Substitutions in a minibinder against a DUF1311 protein

The target is a DUF1311 domain-containing protein from unclassified Synechococcus.

Target sequence: MISGIVLLLTSGFWIGTASAASLQSVNPVAMECFRLDRIASCQSALIRAEELQRRAASMDRYPCQTMLLGLQSDLVMVQLSAGRGKKAVDFLTDVNRQCRGF

Starting binder sequence: MSELEKIVEEIASKFPDEEIKKFVRQIYEEIEEKAVGYDIDEFAEFFKTFPKDNPQKQVMGLIMVLHYLD

In silico complex, binder last:
Amino acid sequence: MISGIVLLLTSGFWIGTASAASLQSVNPVAMECFRLDRIASCQSALIRAEELQRRAASMDRYPCQTMLLGLQSDLVMVQLSAGRGKKAVDFLTDVNRQCRGF
Amino acid sequence: MSELEKIVEEIASKFPDEEIKKFVRQIYEEIEEKAVGYDIDEFAEFFKTFPKDNPQKQVMGLIMVLHYLD
């Protein structure tokens, strides 16, 4: 049972054609993932959140970086049919606060 | 020290920032607290399959385990 989670985390890198990500571009796509269970939106939001996480690290914005790691986790959990629902939506509010200016 | 705890310390060691190291260790403490009744060694086996050269994905994996227990 636990072993099934590993397959998605070890999947090959999915490279989209998206331009530079912003917090504004992540929010609507993440909400589609969390509220509508649209897997394509989860994947798109994940790519954007990962880019933002690396940018936060490069700027020494570590509270923002940790919140973005949590966001990426929630986006993956939906794809595993283990999404947190409202908790993920509420956590996105915390991400927006900690990552203000992105 | 448990096998999972050793893995967590290895993951934390890959980050230069002390706030991130503390965050990673806090995730482990919550996992340990919530894992009563679970086989912790299965979590350790799960983490051995993660890419060791991608510490961000390893931290994501820790958070996923915590959320699974929640």

None of these binders has been made or assayed, so every structure and every effect on binding is a prediction.

1. Problem: Should I worry that I20M will wreck binding? Solution: No, it is predicted to bind far better than the starting design. On the binder's second helix, Ile20 touches only target Tyr62, whereas Met20 also reaches Thr66. The longer, more flexible side chain may help the whole binder settle, since its Glu19, Met60 and His67 gain contacts with target Tyr62, Val76 and Gly70, respectively. This mutant becomes the reference, the design on which further substitutions are made and judged.

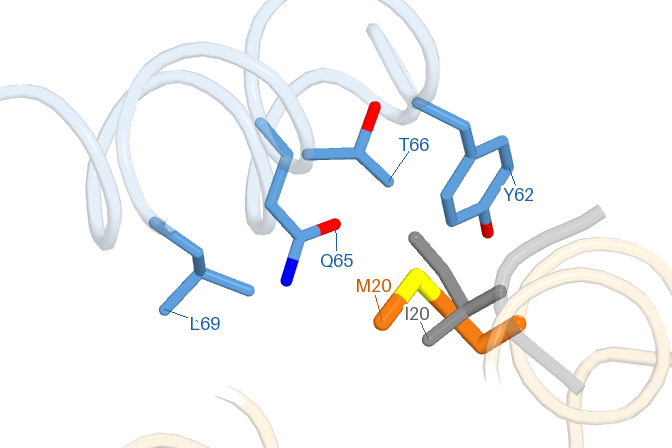
I20M, with the old side chain in gray, the new one in orange, and target Tyr62, Gln65, Thr66 and Leu69 in blue. Each close-up shows one of several predicted models, with close polar atoms joined by dashes; the text goes by what most predictions agree on, which may be fewer bonds.

2. Problem: Could Q56V cost the binder some of its grip? Solution: Yes, the modelled grip loosens. In the reference, Gln56 on the binder's fourth helix rests against target Gln53. Valine meets target Leu69 instead, and binder Met60 loses touch with target Val76. A short, branched side chain seems a poor replacement for glutamine's polar reach, and Gln56 stays.

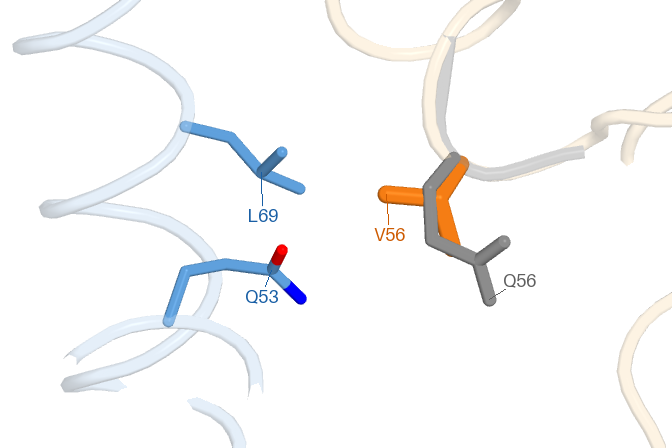
Q56V beside target Gln53 and Leu69, with the old binder laid onto the new pose.

3. Problem: Before I order E19N, does it hurt binding? Solution: Yes, predicted binding suffers badly. Glu19, on the binder's second helix, lies against target Tyr62, and so does Asn19. The substitution shortens the side chain and removes a negative charge, but the contacts do not explain so large a loss. The reference keeps Glu19.

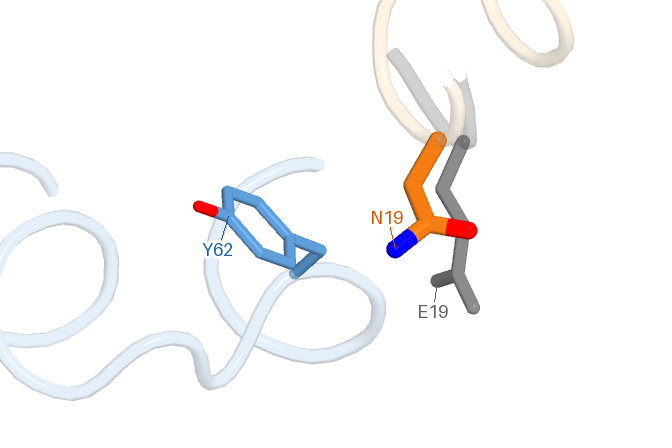
E19N next to target Tyr62.

4. Problem: I worry that M20K/Q56E might ruin binding. Should I? Solution: Yes, binding is predicted to be far worse. Binder Met20 had touched target Tyr62 and Thr66, and binder Gln56 target Gln53, but the mutant cannot be placed reliably on the target. Putting a charge where methionine supplied nonpolar contact may be costly, although the effects of the two substitutions cannot be separated. Neither is kept.

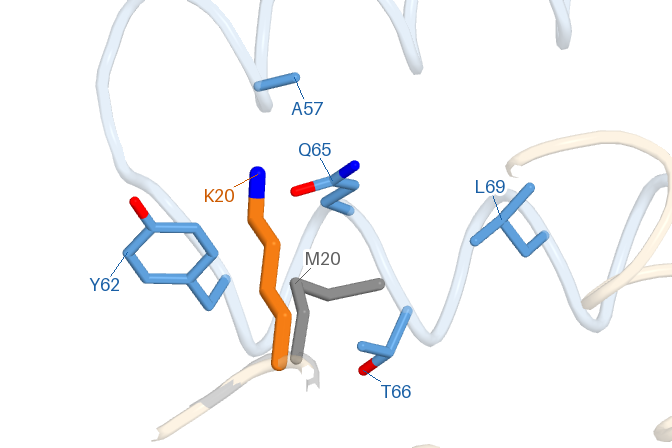
M20K near target Tyr62, Gln65, Thr66 and Leu69, with the mutant laid onto the earlier design's pose.

5. Problem: Could M64K loosen the binder's hold? Solution: Yes, the computed hold weakens greatly. Met64, on the binder's fourth helix, sits against target Ser73, Val76 and Met77. The lysine mutant has no trustworthy bound arrangement, plausibly because this largely nonpolar patch offers little compensation for burying a charge. Met64 stays.

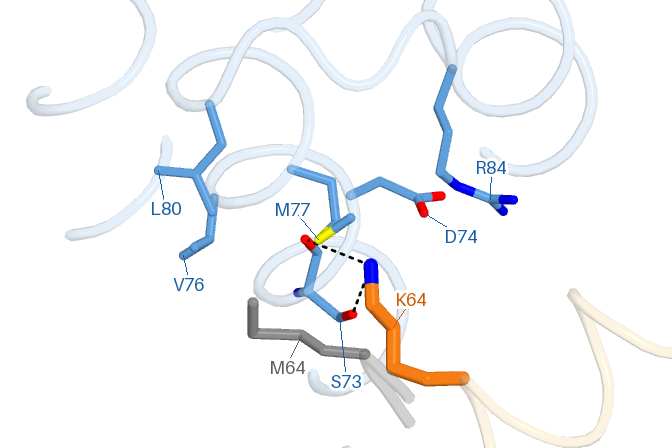
M64K with target residues including Ser73, Val76 and Met77.

6. Problem: If H67Q goes on the order sheet, will binding suffer? Solution: Yes, it is expected to weaken. His67, on the binder's fourth helix, hydrogen-bonds to target Asp74 and Arg84 while nestling against Gly70, Met77, Arg84 and Phe91. Glutamine trades all this for a hydrogen bond to target Ser73, which in turn loses its backbone hydrogen bond with binder Met60. Giving up that network probably explains the decline, and the reference is unchanged.

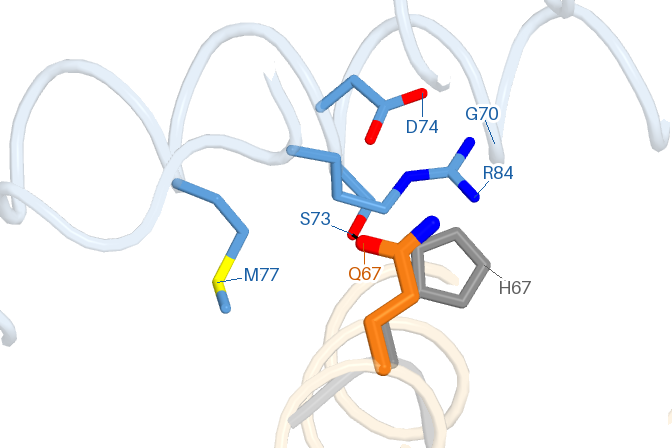
H67Q among target Gly70, Ser73, Asp74, Met77 and Arg84, with the old binder laid onto the new pose.

7. Problem: Is there reason to fear that K57L spoils binding? Solution: Yes, predicted binding falls sharply. Lys57, on the binder's fourth helix, only grazes target Glu50, yet with leucine there the binder's position becomes uncertain. The lysine may contribute through its charge or by suiting an exposed site, but such a faint contact does not account for the result. Lys57 is retained.

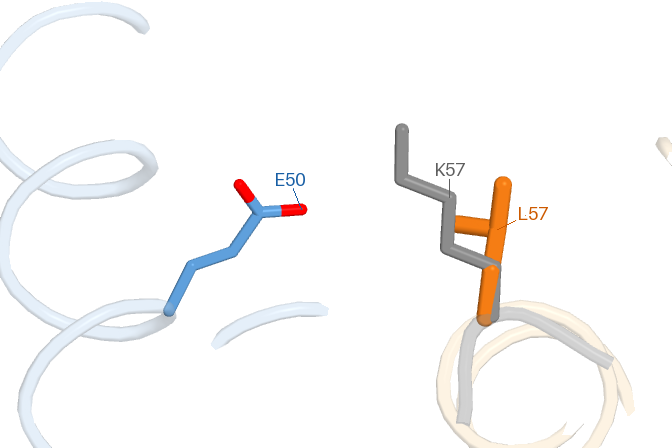
K57L near target Glu50, with the mutant laid onto the earlier design's pose.

8. Problem: Might D17A cost the binder some grip? Solution: No, the predicted grip tightens. Asp17, in a binder loop, touches target Tyr62 and hydrogen-bonds to it, while alanine keeps the contact without the bond. That bond may not repay the cost of drawing a carboxylate partly out of water. The reference now carries D17A/I20M.

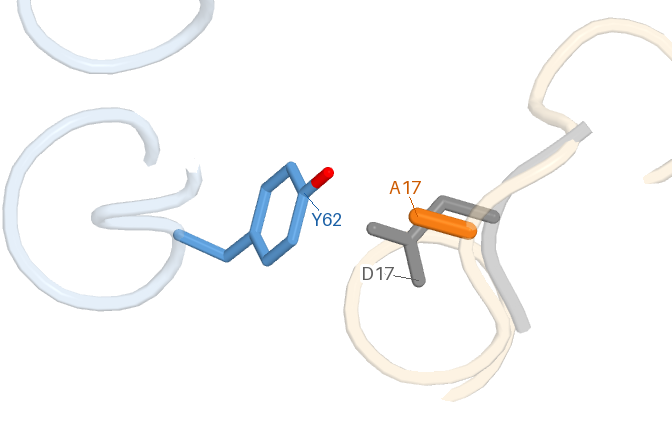
D17A beside target Tyr62.

9. Problem: Before I order I63L, is it harmful to binding? Solution: No, it is predicted to be essentially neutral. Ile63, on the binder's fourth helix, contacts target Leu69, Gly70 and Ser73, and leucine keeps Leu69 and Gly70. Being equal in size and similarly nonpolar, the two appear to do much the same job. The substitution is not carried forward.

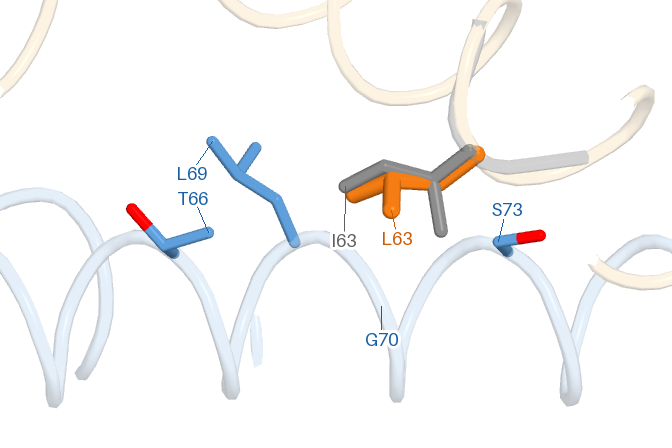
I63L facing target Thr66, Leu69, Gly70 and Ser73.

10. Problem: Should I be concerned that M20F/V59G will wreck binding? Solution: Yes, modelled binding is far worse. In the current reference, binder Met20 meets target Tyr62 and Gln65, and Val59 on the binder's fourth helix meets target Leu69. No dependable complex emerges for the mutant. Glycine removes a nonpolar side chain and tends to destabilize helices, while phenylalanine adds rigid bulk, so either could contribute. The pair is dropped.

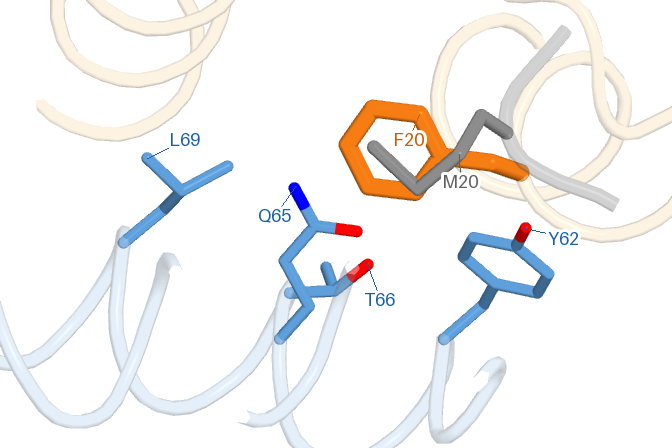
M20F in the double mutant, with target Tyr62, Gln65, Thr66 and Leu69.

11. Problem: Could H67R weaken the grip on the target? Solution: No, the computed grip stays about as before. Like histidine, binder Arg67 touches target Gly70, Met77, Arg84 and Phe91, and it forms a salt bridge with Asp74 and a hydrogen bond to the Gly70 backbone. However, its positive charge sits near target Arg84, which loses its salt bridge with binder Asp70. Gains and losses seem to cancel, and His67 stays.

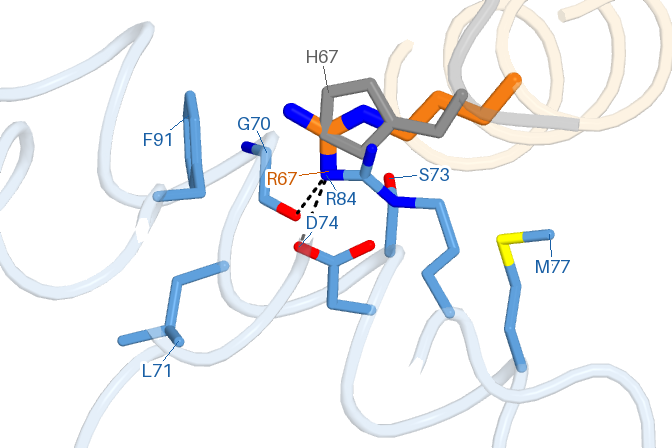
H67R among target Gly70, Asp74, Met77, Arg84 and Phe91.

12. Problem: If I order M20F alone, does binding suffer? Solution: Yes, it is predicted to worsen. Binder Phe20 keeps methionine's contacts with target Tyr62 and Gln65 and adds Leu69, but binder Phe23 comes away from target Thr66. The stiff ring may disturb its neighbour's fit. The loss is smaller than with M20F/V59G, suggesting that V59G does harm of its own in that pair. Met20 remains.

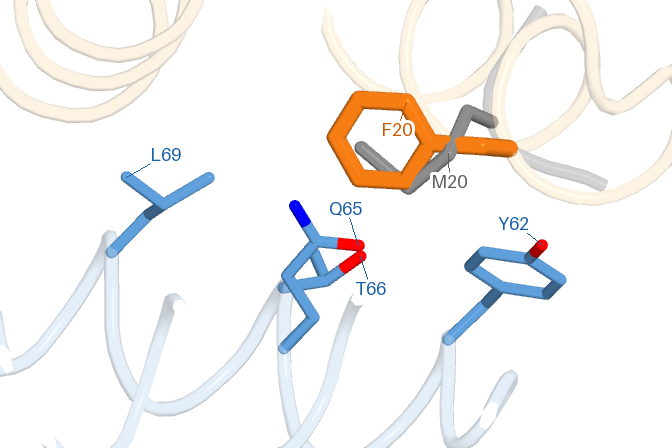
M20F alone, with target Tyr62, Gln65, Thr66 and Leu69.

13. Problem: I worry that H67K might damage binding. Should I? Solution: No, it seems to leave predicted binding alone. Binder Lys67 gives up histidine's contact with target Phe91 but stays against Gly70, Met77 and Arg84, touches Ser73, bonds to the Gly70 backbone and forms a salt bridge with Asp74. As with arginine, the benefit is probably offset by like charge near target Arg84 and the loss of that residue's salt bridge with binder Asp70. The reference stands.

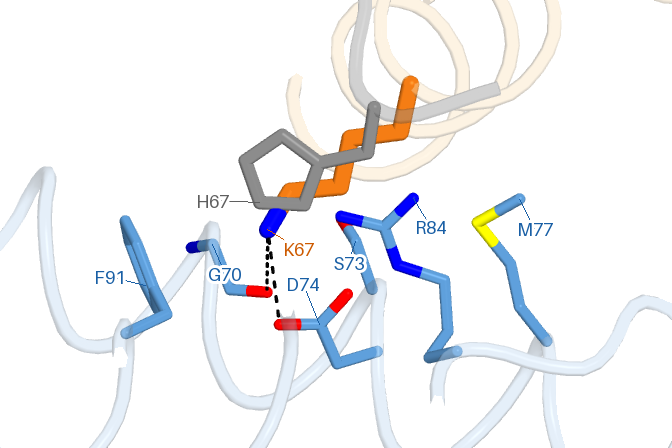
H67K among target Gly70, Ser73, Asp74, Met77, Arg84 and Phe91.

14. Problem: Could F23R cost the binder some of its hold? Solution: No, the modelled hold is much the same. Phe23, on the binder's second helix, leans on target Thr66, while arginine leans on Pro63 instead. One contact apparently stands in for the other, perhaps at a site open enough to keep the charge in water. Phe23 is kept.

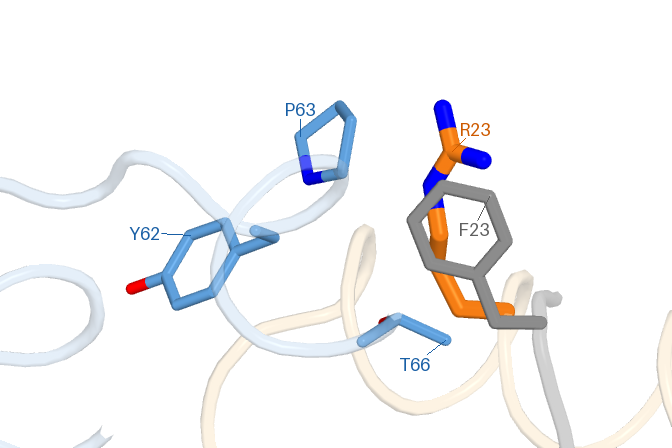
F23R near target Tyr62, Pro63 and Thr66.

15. Problem: Before I put I63F on the order sheet, does it hurt binding? Solution: No, it is expected to help. Binder Phe63 retains isoleucine's contacts with target Leu69 and Gly70, lets go of Ser73, and reaches Thr66 and Phe91. Binder His67 also gains a hydrogen bond to target Ser73 and added contact with Asp74. Having no side chain, target Gly70 probably leaves room that a ring fills better than isoleucine or leucine. The reference becomes D17A/I20M/I63F.

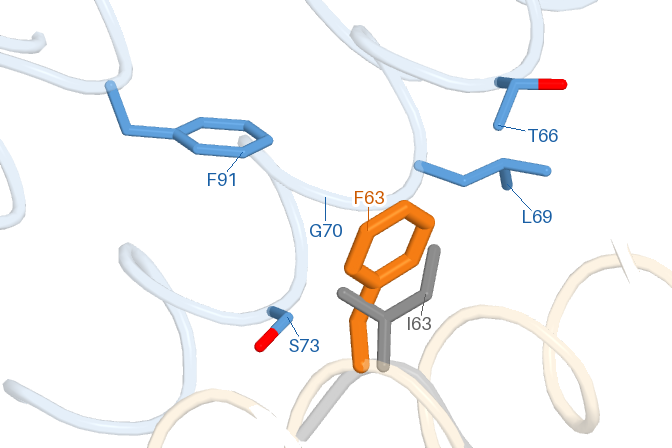
I63F facing target Thr66, Leu69, Gly70, Ser73 and Phe91.

16. Problem: Should I worry that A17S/F47L will spoil binding? Solution: No, binding is predicted to improve. Binder Ser17 touches target Tyr62 just as alanine does, and position 47, on the binder's third helix, makes no lasting contact with the target as either phenylalanine or leucine. The contacts leave the gain unexplained, and neither substitution can be credited alone. Both are carried forward.

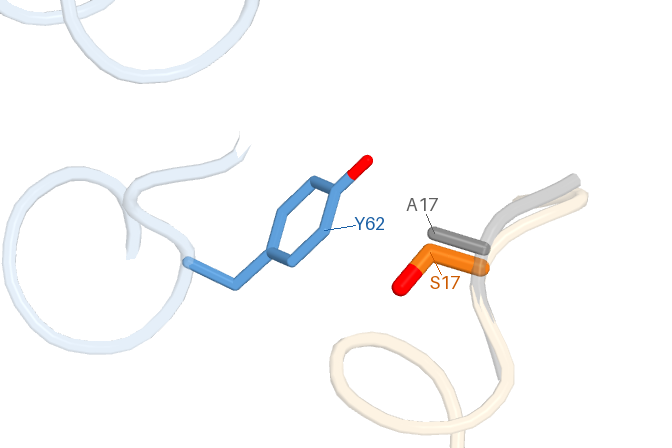
A17S beside target Tyr62.

The best design overall is this last mutant, which differs from the start by D17S/I20M/F47L/I63F. It is predicted to bind far better than the starting design, with a confidently modelled interface.

Final binder sequence: MSELEKIVEEIASKFPSEEMKKFVRQIYEEIEEKAVGYDIDEFAEFLKTFPKDNPQKQVMGLFMVLHYLD

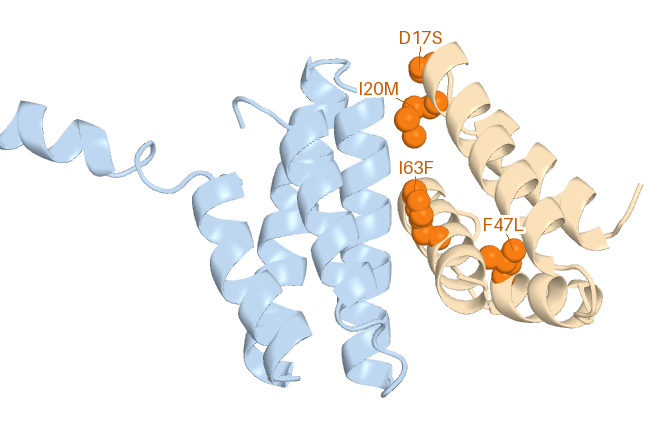
The final complex, with the target in pale blue, the binder in pale orange, and the side chains that differ from the start as orange spheres.

The predictions favor a binder that lays nonpolar side chains along the target's helical surface from Tyr62 to Met77. Beside target Tyr62, binder position 20 does better with flexible methionine than with isoleucine or phenylalanine, position 19 prefers glutamate to asparagine, and position 17 suits a small, uncharged residue. Binder Phe23 covers target Tyr62, Pro63 and Thr66, although arginine is tolerated there. On the binder's fourth helix, the favored set is Val59 against target Leu69, an aromatic ring at 63 over target Gly70, and Met60 and Met64 around target Ser73 and Val76.

Where the target turns polar, the predictions favor a residue at binder position 67 that engages target Asp74 while lying against Met77 and Arg84. Histidine does this and leaves binder Asp70 paired with target Arg84, while arginine and lysine serve about equally well. The binder substitutions they count against are lysine at 64, glutamine at 67, valine at 56, asparagine at 19, phenylalanine at 20, and the pairs M20K/Q56E and M20F/V59G. They also disfavor leucine in place of Lys57, even though that lysine scarcely meets the target.